# Varying a minibinder against dUTPase

Our target is dUTPase, an enzyme that hydrolyses dUTP and so helps keep uracil out of DNA.

Target sequence: MILSEQTFIELAGKQEVLDAKIKAANNVTDLPLRRIELYYRIELAECLNELKGDFKHWSNKPMRREAFIEELVDALHFYLSYVNHMAESYDAQDDMPGYYQEEYRYLEEGYRFYVDVLLDDEERCLKETPKHEIAISIITDMNFYSSFAKLLYLAESYGIKEQDIIDAYKRKNDINHERSDSGVY

Starting minibinder, 63 residues: MEKEPLPPFLARGIKRAIKSGELFTPEAKESLRQTMAMGFEANPSDFTKEELEIIEKILDEFR

Predicted structure:
């Protein structure tokens, strides 16, 4: 999986800091989990939309790699925001590193469930699945772990590396901090 | 034939959907049905009695 445990834990921590700043700057005292889920699913759809001619029979435009990475990172922001807001529901503040490690394991298990399968279990095997069917599977999957794990596999199939994700996330995180500090959006 | 226990990430996803209220949407109910159709069962050690009752009630809607 193109997202390591160390990277996941680091970025989840950064997201918690950013989310706290944004909520304070905008006087947000309650953010329903269902709203974070909506934003996450919007970004999933936008990420898949950047694949262009691979899915759109009316287009011969190539996949826009940089735009795809940007939307993938936007989806990651909301995924991590959901993880952090769920921590409150699980009263995990006594062991946040252990909580992040466990959340990563669920994500990695979801990835292996669809990628690391025997050939006779073709219904789950993404390696044997056309990319447009993978995209359908992502957008219709109500489980956060499996939907994001499938998206990470799809990104890997386009040659995207963990360093591409790290660079884009940190740049976007810096921009979001500046916007929150200045009040300029 | 015995069914397999839900893999932990699927069980965790169902518990999150119950806590958030998402599981009561038509889309999430269909997702639960499809998951169980893969030959899985809710392991009593992974769920509370209340969670098991919710799951069974939803699955009964498809019978």
């Amino acid at each position: 999986m193109i997202l390591s445990e160390q990277t996941f834990i680091e970025l989840a921590g950064k997201q918690e800091v950013l989310d706290a700043k944004i909520k304070a700057a905008n006087n947000v005292t309650d953010l329903p989990l269902r709203r974070i889920e909506l934003y996450y699913r919007i970004e999933l759809a936008e990420c898949l939309n950047e694949l262009k001619g691979d899915f759109k029979h009316w287009s011969n435009k190539p996949m826009r790699r940089e735009a795809f990475i940007e939307e993938l990172v936007d989806a990651l922001h909301f995924y991590l925001s959901y993880v952090n807001h769920m921590a409150e529901s699980y009263d995990a503040q006594d062991d946040m590193p252990g909580y992040y490690q466990e959340e990563y394991r669920y994500l990695e298990e979801g990835y292996r469930f669809y990628v690391d399968v025997l050939l006779d279990d073709e219904e789950r095997c993404l390696k044997e699945t056309p990319k447009h069917e993978i995209a359908i599977s992502i957008i219709t999957d109500m489980n956060f772990y499996s939907s994001f794990a499938k998206l990470l596999y799809l990104a890997e199939s386009y040659g995207i590396k963990e360093q591409d994700i790290i660079d884009a996330y940190k740049r976007k995180n810096d921009i979001n901090h500046e916007r929150s500090d200045s009040g300029v959006y | 034939m015995e069914k397999e226990p839900l893999p932990p990430f699927l069980a965790r996803g169902i518990k999150r959907a119950i806590k958030s209220g998402e599981l009561f949407t038509p889309e999430a109910k269909e997702s639960l049905r499809q998951t169980m159709a893969m030959g899985f069962e809710a392991n009593p050690s992974d769920f509370t009695k209340e969670e098991l009752e919710i799951i069974e009630k939803i699955l009964d809607e498809f019978r």

The target's site is mostly helical. It offers aromatic side chains (Tyr90, Tyr106, Phe113, Tyr145), acidic ones (Glu37, Glu103, Glu109) and a loop bearing Met142 and Asn143. Nobody has measured binding here: every structure and outcome comes from computational prediction. Each design is made from the running best, initially the starting sequence, and compared with it.

## F9N

Phe9, in the binder's first helix, rests against the target's Tyr106, Glu109, Gly110, Phe113 and Tyr145, with backbone hydrogen bonds to Glu109 and Asn143. Is the F9N design predicted to bind the target worse?

Result: Yes, far worse. It has no reliable bound arrangement. A small polar amide probably cannot replace a hydrophobic ring among these aromatics.

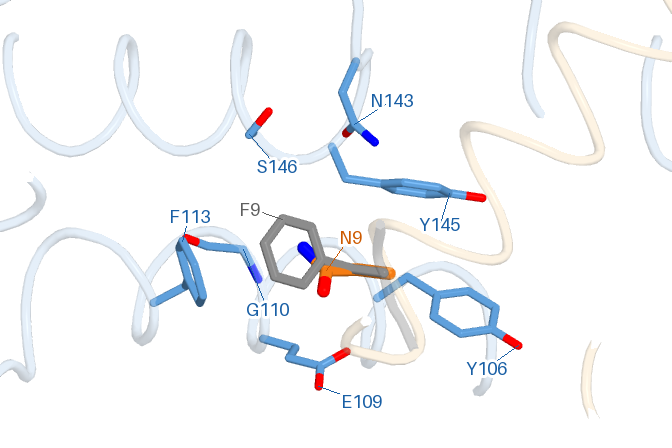
F9N overlaid on the earlier pose, with the old side chain gray, the new one orange and target residues, including Tyr106, Phe113 and Tyr145, blue. Each close-up shows one of several predicted models, with close polar atoms joined by dashes; the text goes by what most predictions agree on, which may be fewer bonds.

## P7M, F9S and K19L

Along with Phe9, this design replaces the binder's loop residue Pro7, which touches target Phe113, and first-helix Lys19, which touches target Met86, Ser89 and Tyr90. Do you think these changes push predicted affinity up or down?

Result: Down, a long way. The binder's placement becomes uncertain. Losing the Phe9 ring is a plausible cause, but the three effects cannot be separated.

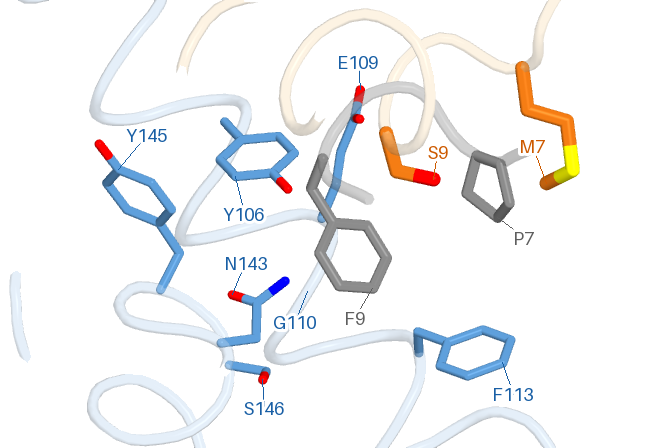
F9S and P7M with target residues including Tyr106, Glu109 and Phe113.

## R12F

Arg12, in the binder's first helix, lies against the target's Tyr90, Tyr106 and Tyr145 and forms a salt bridge with Glu103. Would R12F tighten or loosen the modelled grip?

Result: Loosen it, greatly. No dependable complex emerges. The charge is gone, but shape may be the trouble: a rigid benzene ring could fit poorly where a flexible chain runs between tyrosines.

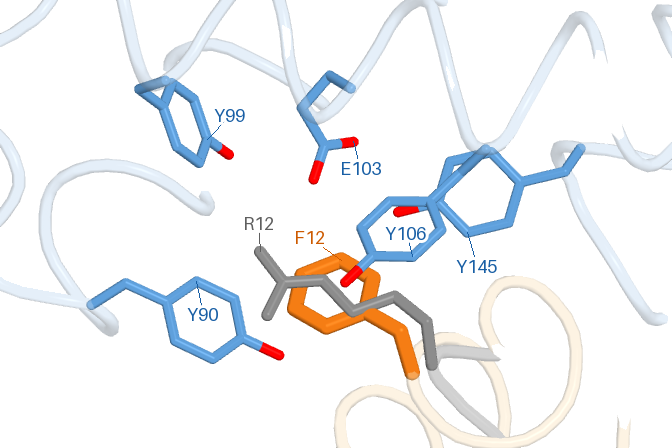
R12F overlaid on the earlier pose, near target Tyr90, Glu103, Tyr106 and Tyr145.

## F9Y

This change adds a hydroxyl to the binder's Phe9 ring, which sits by target Gly110 and Phe113. How is the design expected to fare against the running best?

Result: It fares far worse, and cannot be placed with confidence. The pocket may lack room for the hydroxyl, or a hydrogen-bonding partner for it.

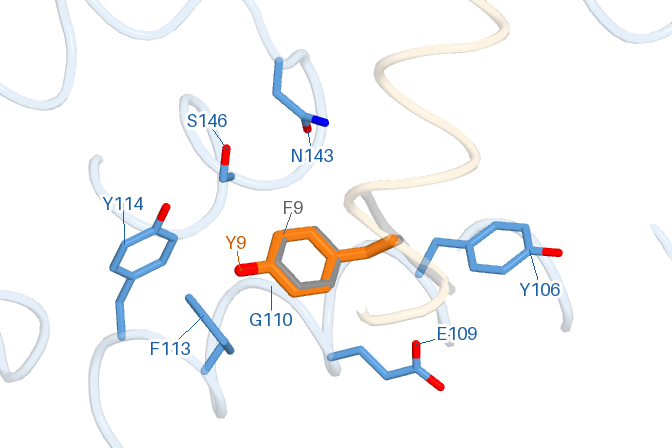
F9Y with target residues including Gly110, Phe113 and Tyr114.

## F9L

Leucine puts a branched hydrocarbon where binder Phe9 meets target Tyr106, Phe113 and Tyr145. Is the F9L design a weaker or stronger partner in the prediction?

Result: Much weaker, it appears, with no trustworthy docked position. Hydrophobic character alone seems insufficient here.

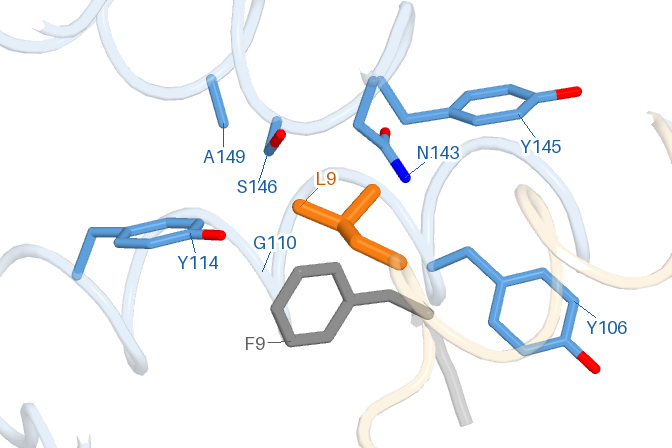
F9L with target residues including Tyr106, Gly110 and Tyr145.

## R12Y, T25Y and M38F

Binder Arg12 sits among the target's tyrosines, loop residue Thr25 grazes target Arg34, and second-helix Met38 leans on target Phe113. Would aromatic rings at all three positions strengthen the computed grip?

Result: No, they weaken it severely, leaving the binding geometry unresolved. Tyr12 may share the difficulty of R12F, although either other change could contribute.

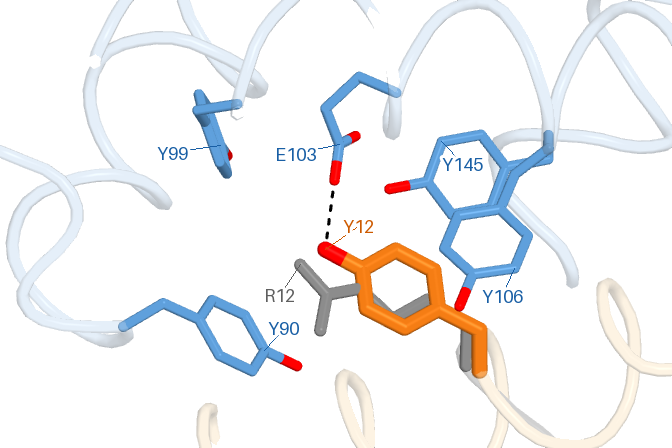
R12Y with target residues including Tyr90, Glu103 and Tyr106.

## F9I

Isoleucine, branched close to the backbone, replaces binder Phe9 beside target Tyr106 and Gly110. Is this design going to bind worse in the model?

Result: Yes, far worse. No convincing complex forms. Isoleucine probably lacks the reach and flat face of the ring.

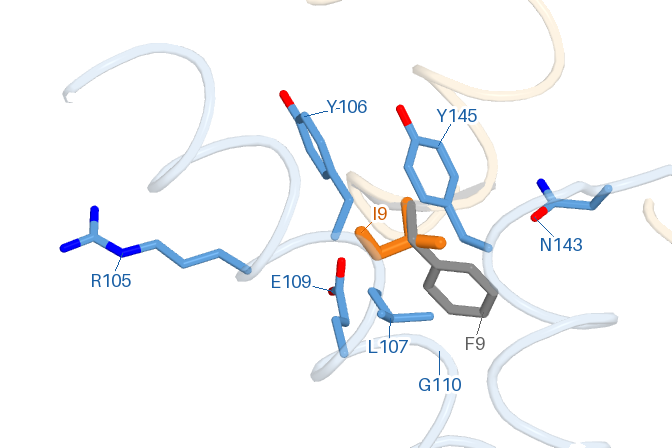
F9I overlaid on the earlier pose, near target Tyr106, Glu109 and Gly110.

## F9M

Methionine offers a long, flexible chain to the target aromatics around binder Phe9. In your opinion, does F9M push predicted affinity up or down?

Result: Down, sharply, and the placement is again unreliable. Flexibility apparently cannot make up for phenylalanine's shape. The starting design remains the running best.

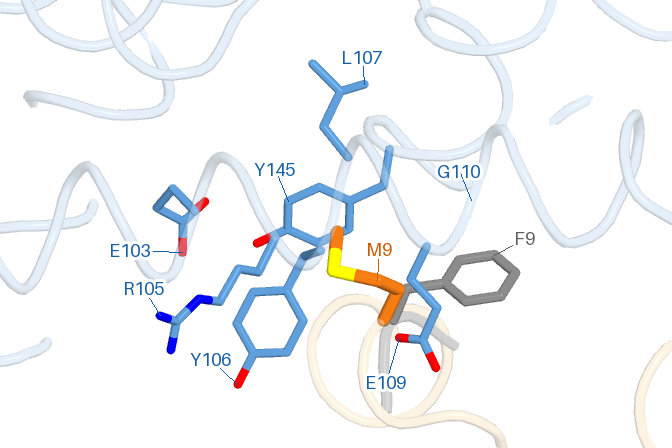
F9M overlaid on the earlier pose, near target Tyr106, Gly110 and Tyr145.

## E22S

Glu22, in the loop after the binder's first helix, touches target Met142 and the similarly charged Glu37. Would E22S tighten or loosen the predicted grip?

Result: Tighten it. Ser22 lies against target Arg34 instead. Removing a negative charge beside Glu37 probably relieves repulsion, outweighing the contacts given up. E22S is carried forward in the new running best.

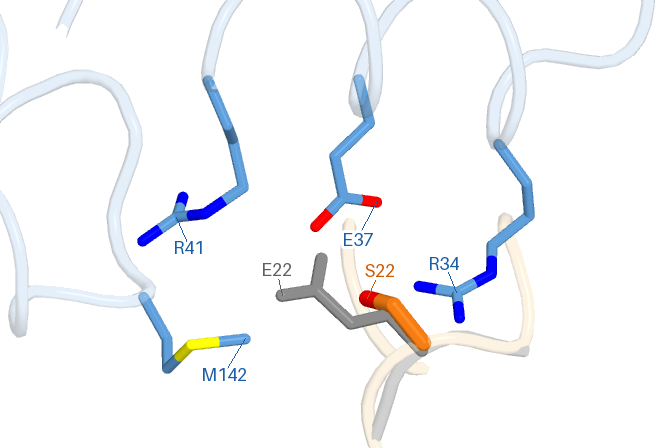
E22S with target Arg34, Glu37, Arg41 and Met142.

## L10S

Leu10, in the binder's first helix, only brushes target Asn143 and Ser146. How does L10S fare in the prediction against the running best?

Result: It fares far worse, with no assured position on the target. Such light contacts do not explain the loss; perhaps Leu10 supports the binder's own fold.

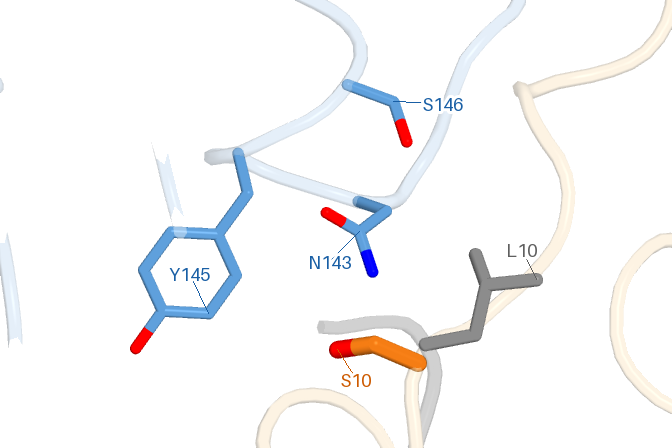
L10S overlaid on the earlier pose, near target Asn143, Tyr145 and Ser146.

## R12S, K19L and F40Y

In the running best, binder Arg12 meets the target's tyrosines and Glu103, Lys19 touches target Met86 and Ser89, and loop residue Phe40 rests on target Phe113. Is this design expected to be a weaker or stronger partner?

Result: Weaker, it appears. Ser12 keeps target Tyr106 and Tyr145 but loses Tyr90 and the salt bridge. Leu19 adds target Leu33, and Tyr40 stays on Phe113, which binder Pro7 leaves. Gains elsewhere, including hydrogen bonds from binder Ser22 and Ser31, do not compensate. Thinner packing at position 12 may contribute, but no change is isolated.

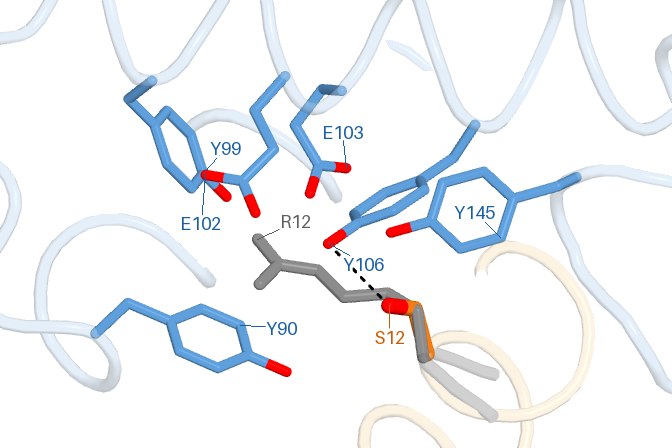
R12S with target residues including Tyr90, Glu103, Tyr106 and Tyr145.

## P7V, F9D and G13A

Binder Pro7 touches target Phe113, Phe9 occupies its aromatic pocket, and first-helix Gly13 skims target Asn143 and Tyr145. Would these changes strengthen the modelled grip?

Result: No, they weaken it drastically, and no reliable arrangement remains. Burying aspartate near target Glu109 is probably costly, though the other changes may also hurt.

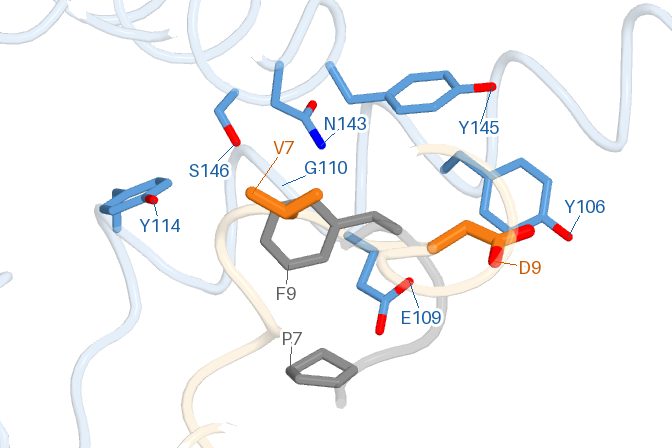
F9D and P7V overlaid on the earlier pose, near target Tyr106, Glu109 and Tyr114.

## F40V

The binder's Phe40 contacts just target Phe113. With a smaller valine there, is the design predicted to bind worse?

Result: Yes, far worse. Val40 makes no lasting target contact, and the binder shifts: its Pro8 leaves target Tyr106 and its Met38 leaves Phe113. The ring likely braces a wider patch than it touches.

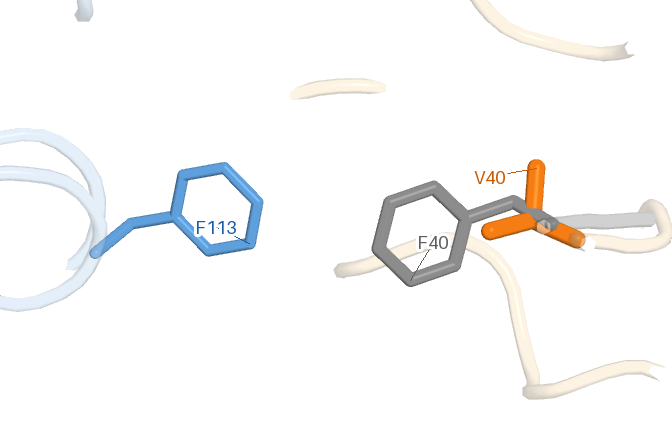
F40V with target Phe113.

## R12H

Histidine brings a small, polar, mostly neutral ring to where binder Arg12 meets the target's tyrosines and Glu103. Would you say R12H pushes computed affinity up or down?

Result: Neither direction, it seems. His12 keeps target Tyr90, Tyr106 and Tyr145 without the salt bridge. This suggests that fit matters more than charge here, at least with E22S present. The running best keeps Arg12.

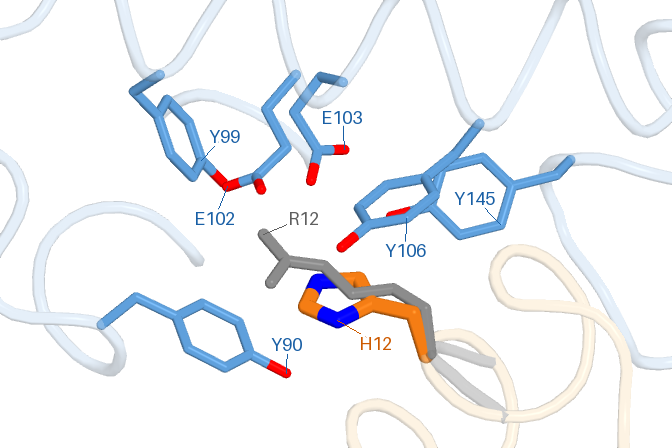
R12H with target residues including Tyr90, Glu103, Tyr106 and Tyr145.

## A28W

Ala28, in the binder's second helix, scarcely reaches target Met142. Would A28W tighten or loosen the expected grip?

Result: Tighten it. Trp28 lies against target Met142 and Asn143, and binder Glu27 regains a contact with Met142. The broad indole probably covers loop surface beyond alanine's reach. A28W joins E22S in the running best.

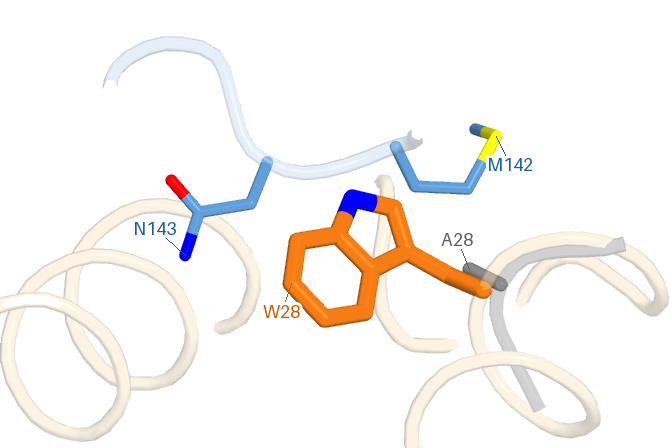
A28W with target Met142 and Asn143.

## A17Q, W28G and A42P

The binder's first-helix Ala17 and loop residue Ala42 have no consistent target contact, while its Trp28 covers target Met142 and Asn143. Do these changes make a weaker or stronger predicted partner?

Result: Stronger, it appears. Gln17 hydrogen-bonds to the backbone of target Met142, Gly28 only grazes that residue, and Pro42 makes no stable contact. The new bond may offset the lost packing, and proline may stiffen its loop, but no single change can take the credit. All three are kept.

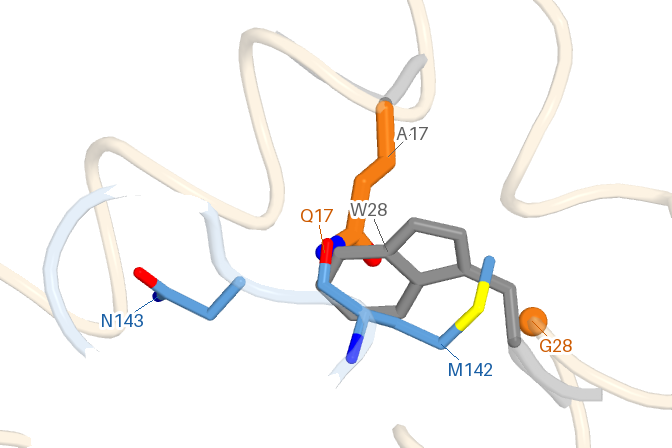
W28G and A17Q with target Met142 and Asn143.

## What this target wants

The overall best design carries A17Q, E22S, A28G and A42P relative to the start. It is predicted to bind far better, through a confidently modelled interface.

Final sequence: MEKEPLPPFLARGIKRQIKSGSLFTPEGKESLRQTMAMGFEPNPSDFTKEELEIIEKILDEFR

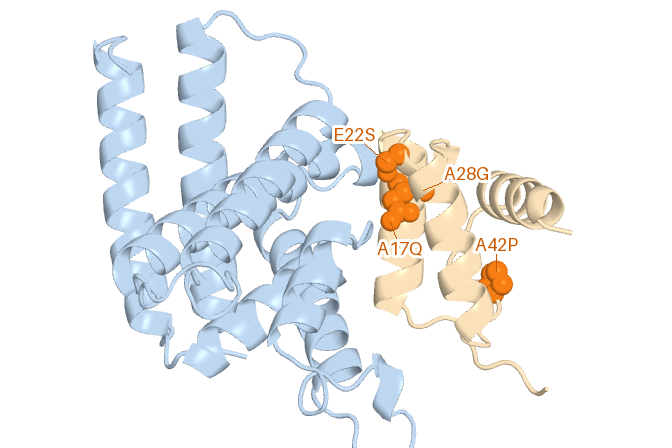
The final complex, with the target pale blue, the binder pale orange and side chains that differ from the start as orange spheres.

The predictions favor phenylalanine at binder position 9, against target Tyr106, Gly110, Phe113 and Tyr114; even tyrosine fares far worse. They also favor a ring at position 40, joining binder Pro7 and Met38 around target Phe113, and leucine over serine at position 10.

At binder position 12, arginine or histidine suits the target's tyrosines, whereas designs carrying phenylalanine, tyrosine or serine rank lower. Binder Arg16, never varied, pairs with target Glu103 and hydrogen-bonds to Tyr145.

Near target Glu37, the predictions favor a small neutral residue at binder position 22 over an acidic one. Along the target's Met142 loop, they favor added contact, whether from binder Trp28 or, in the company of Gly28 and Pro42, from a Gln17 hydrogen bond.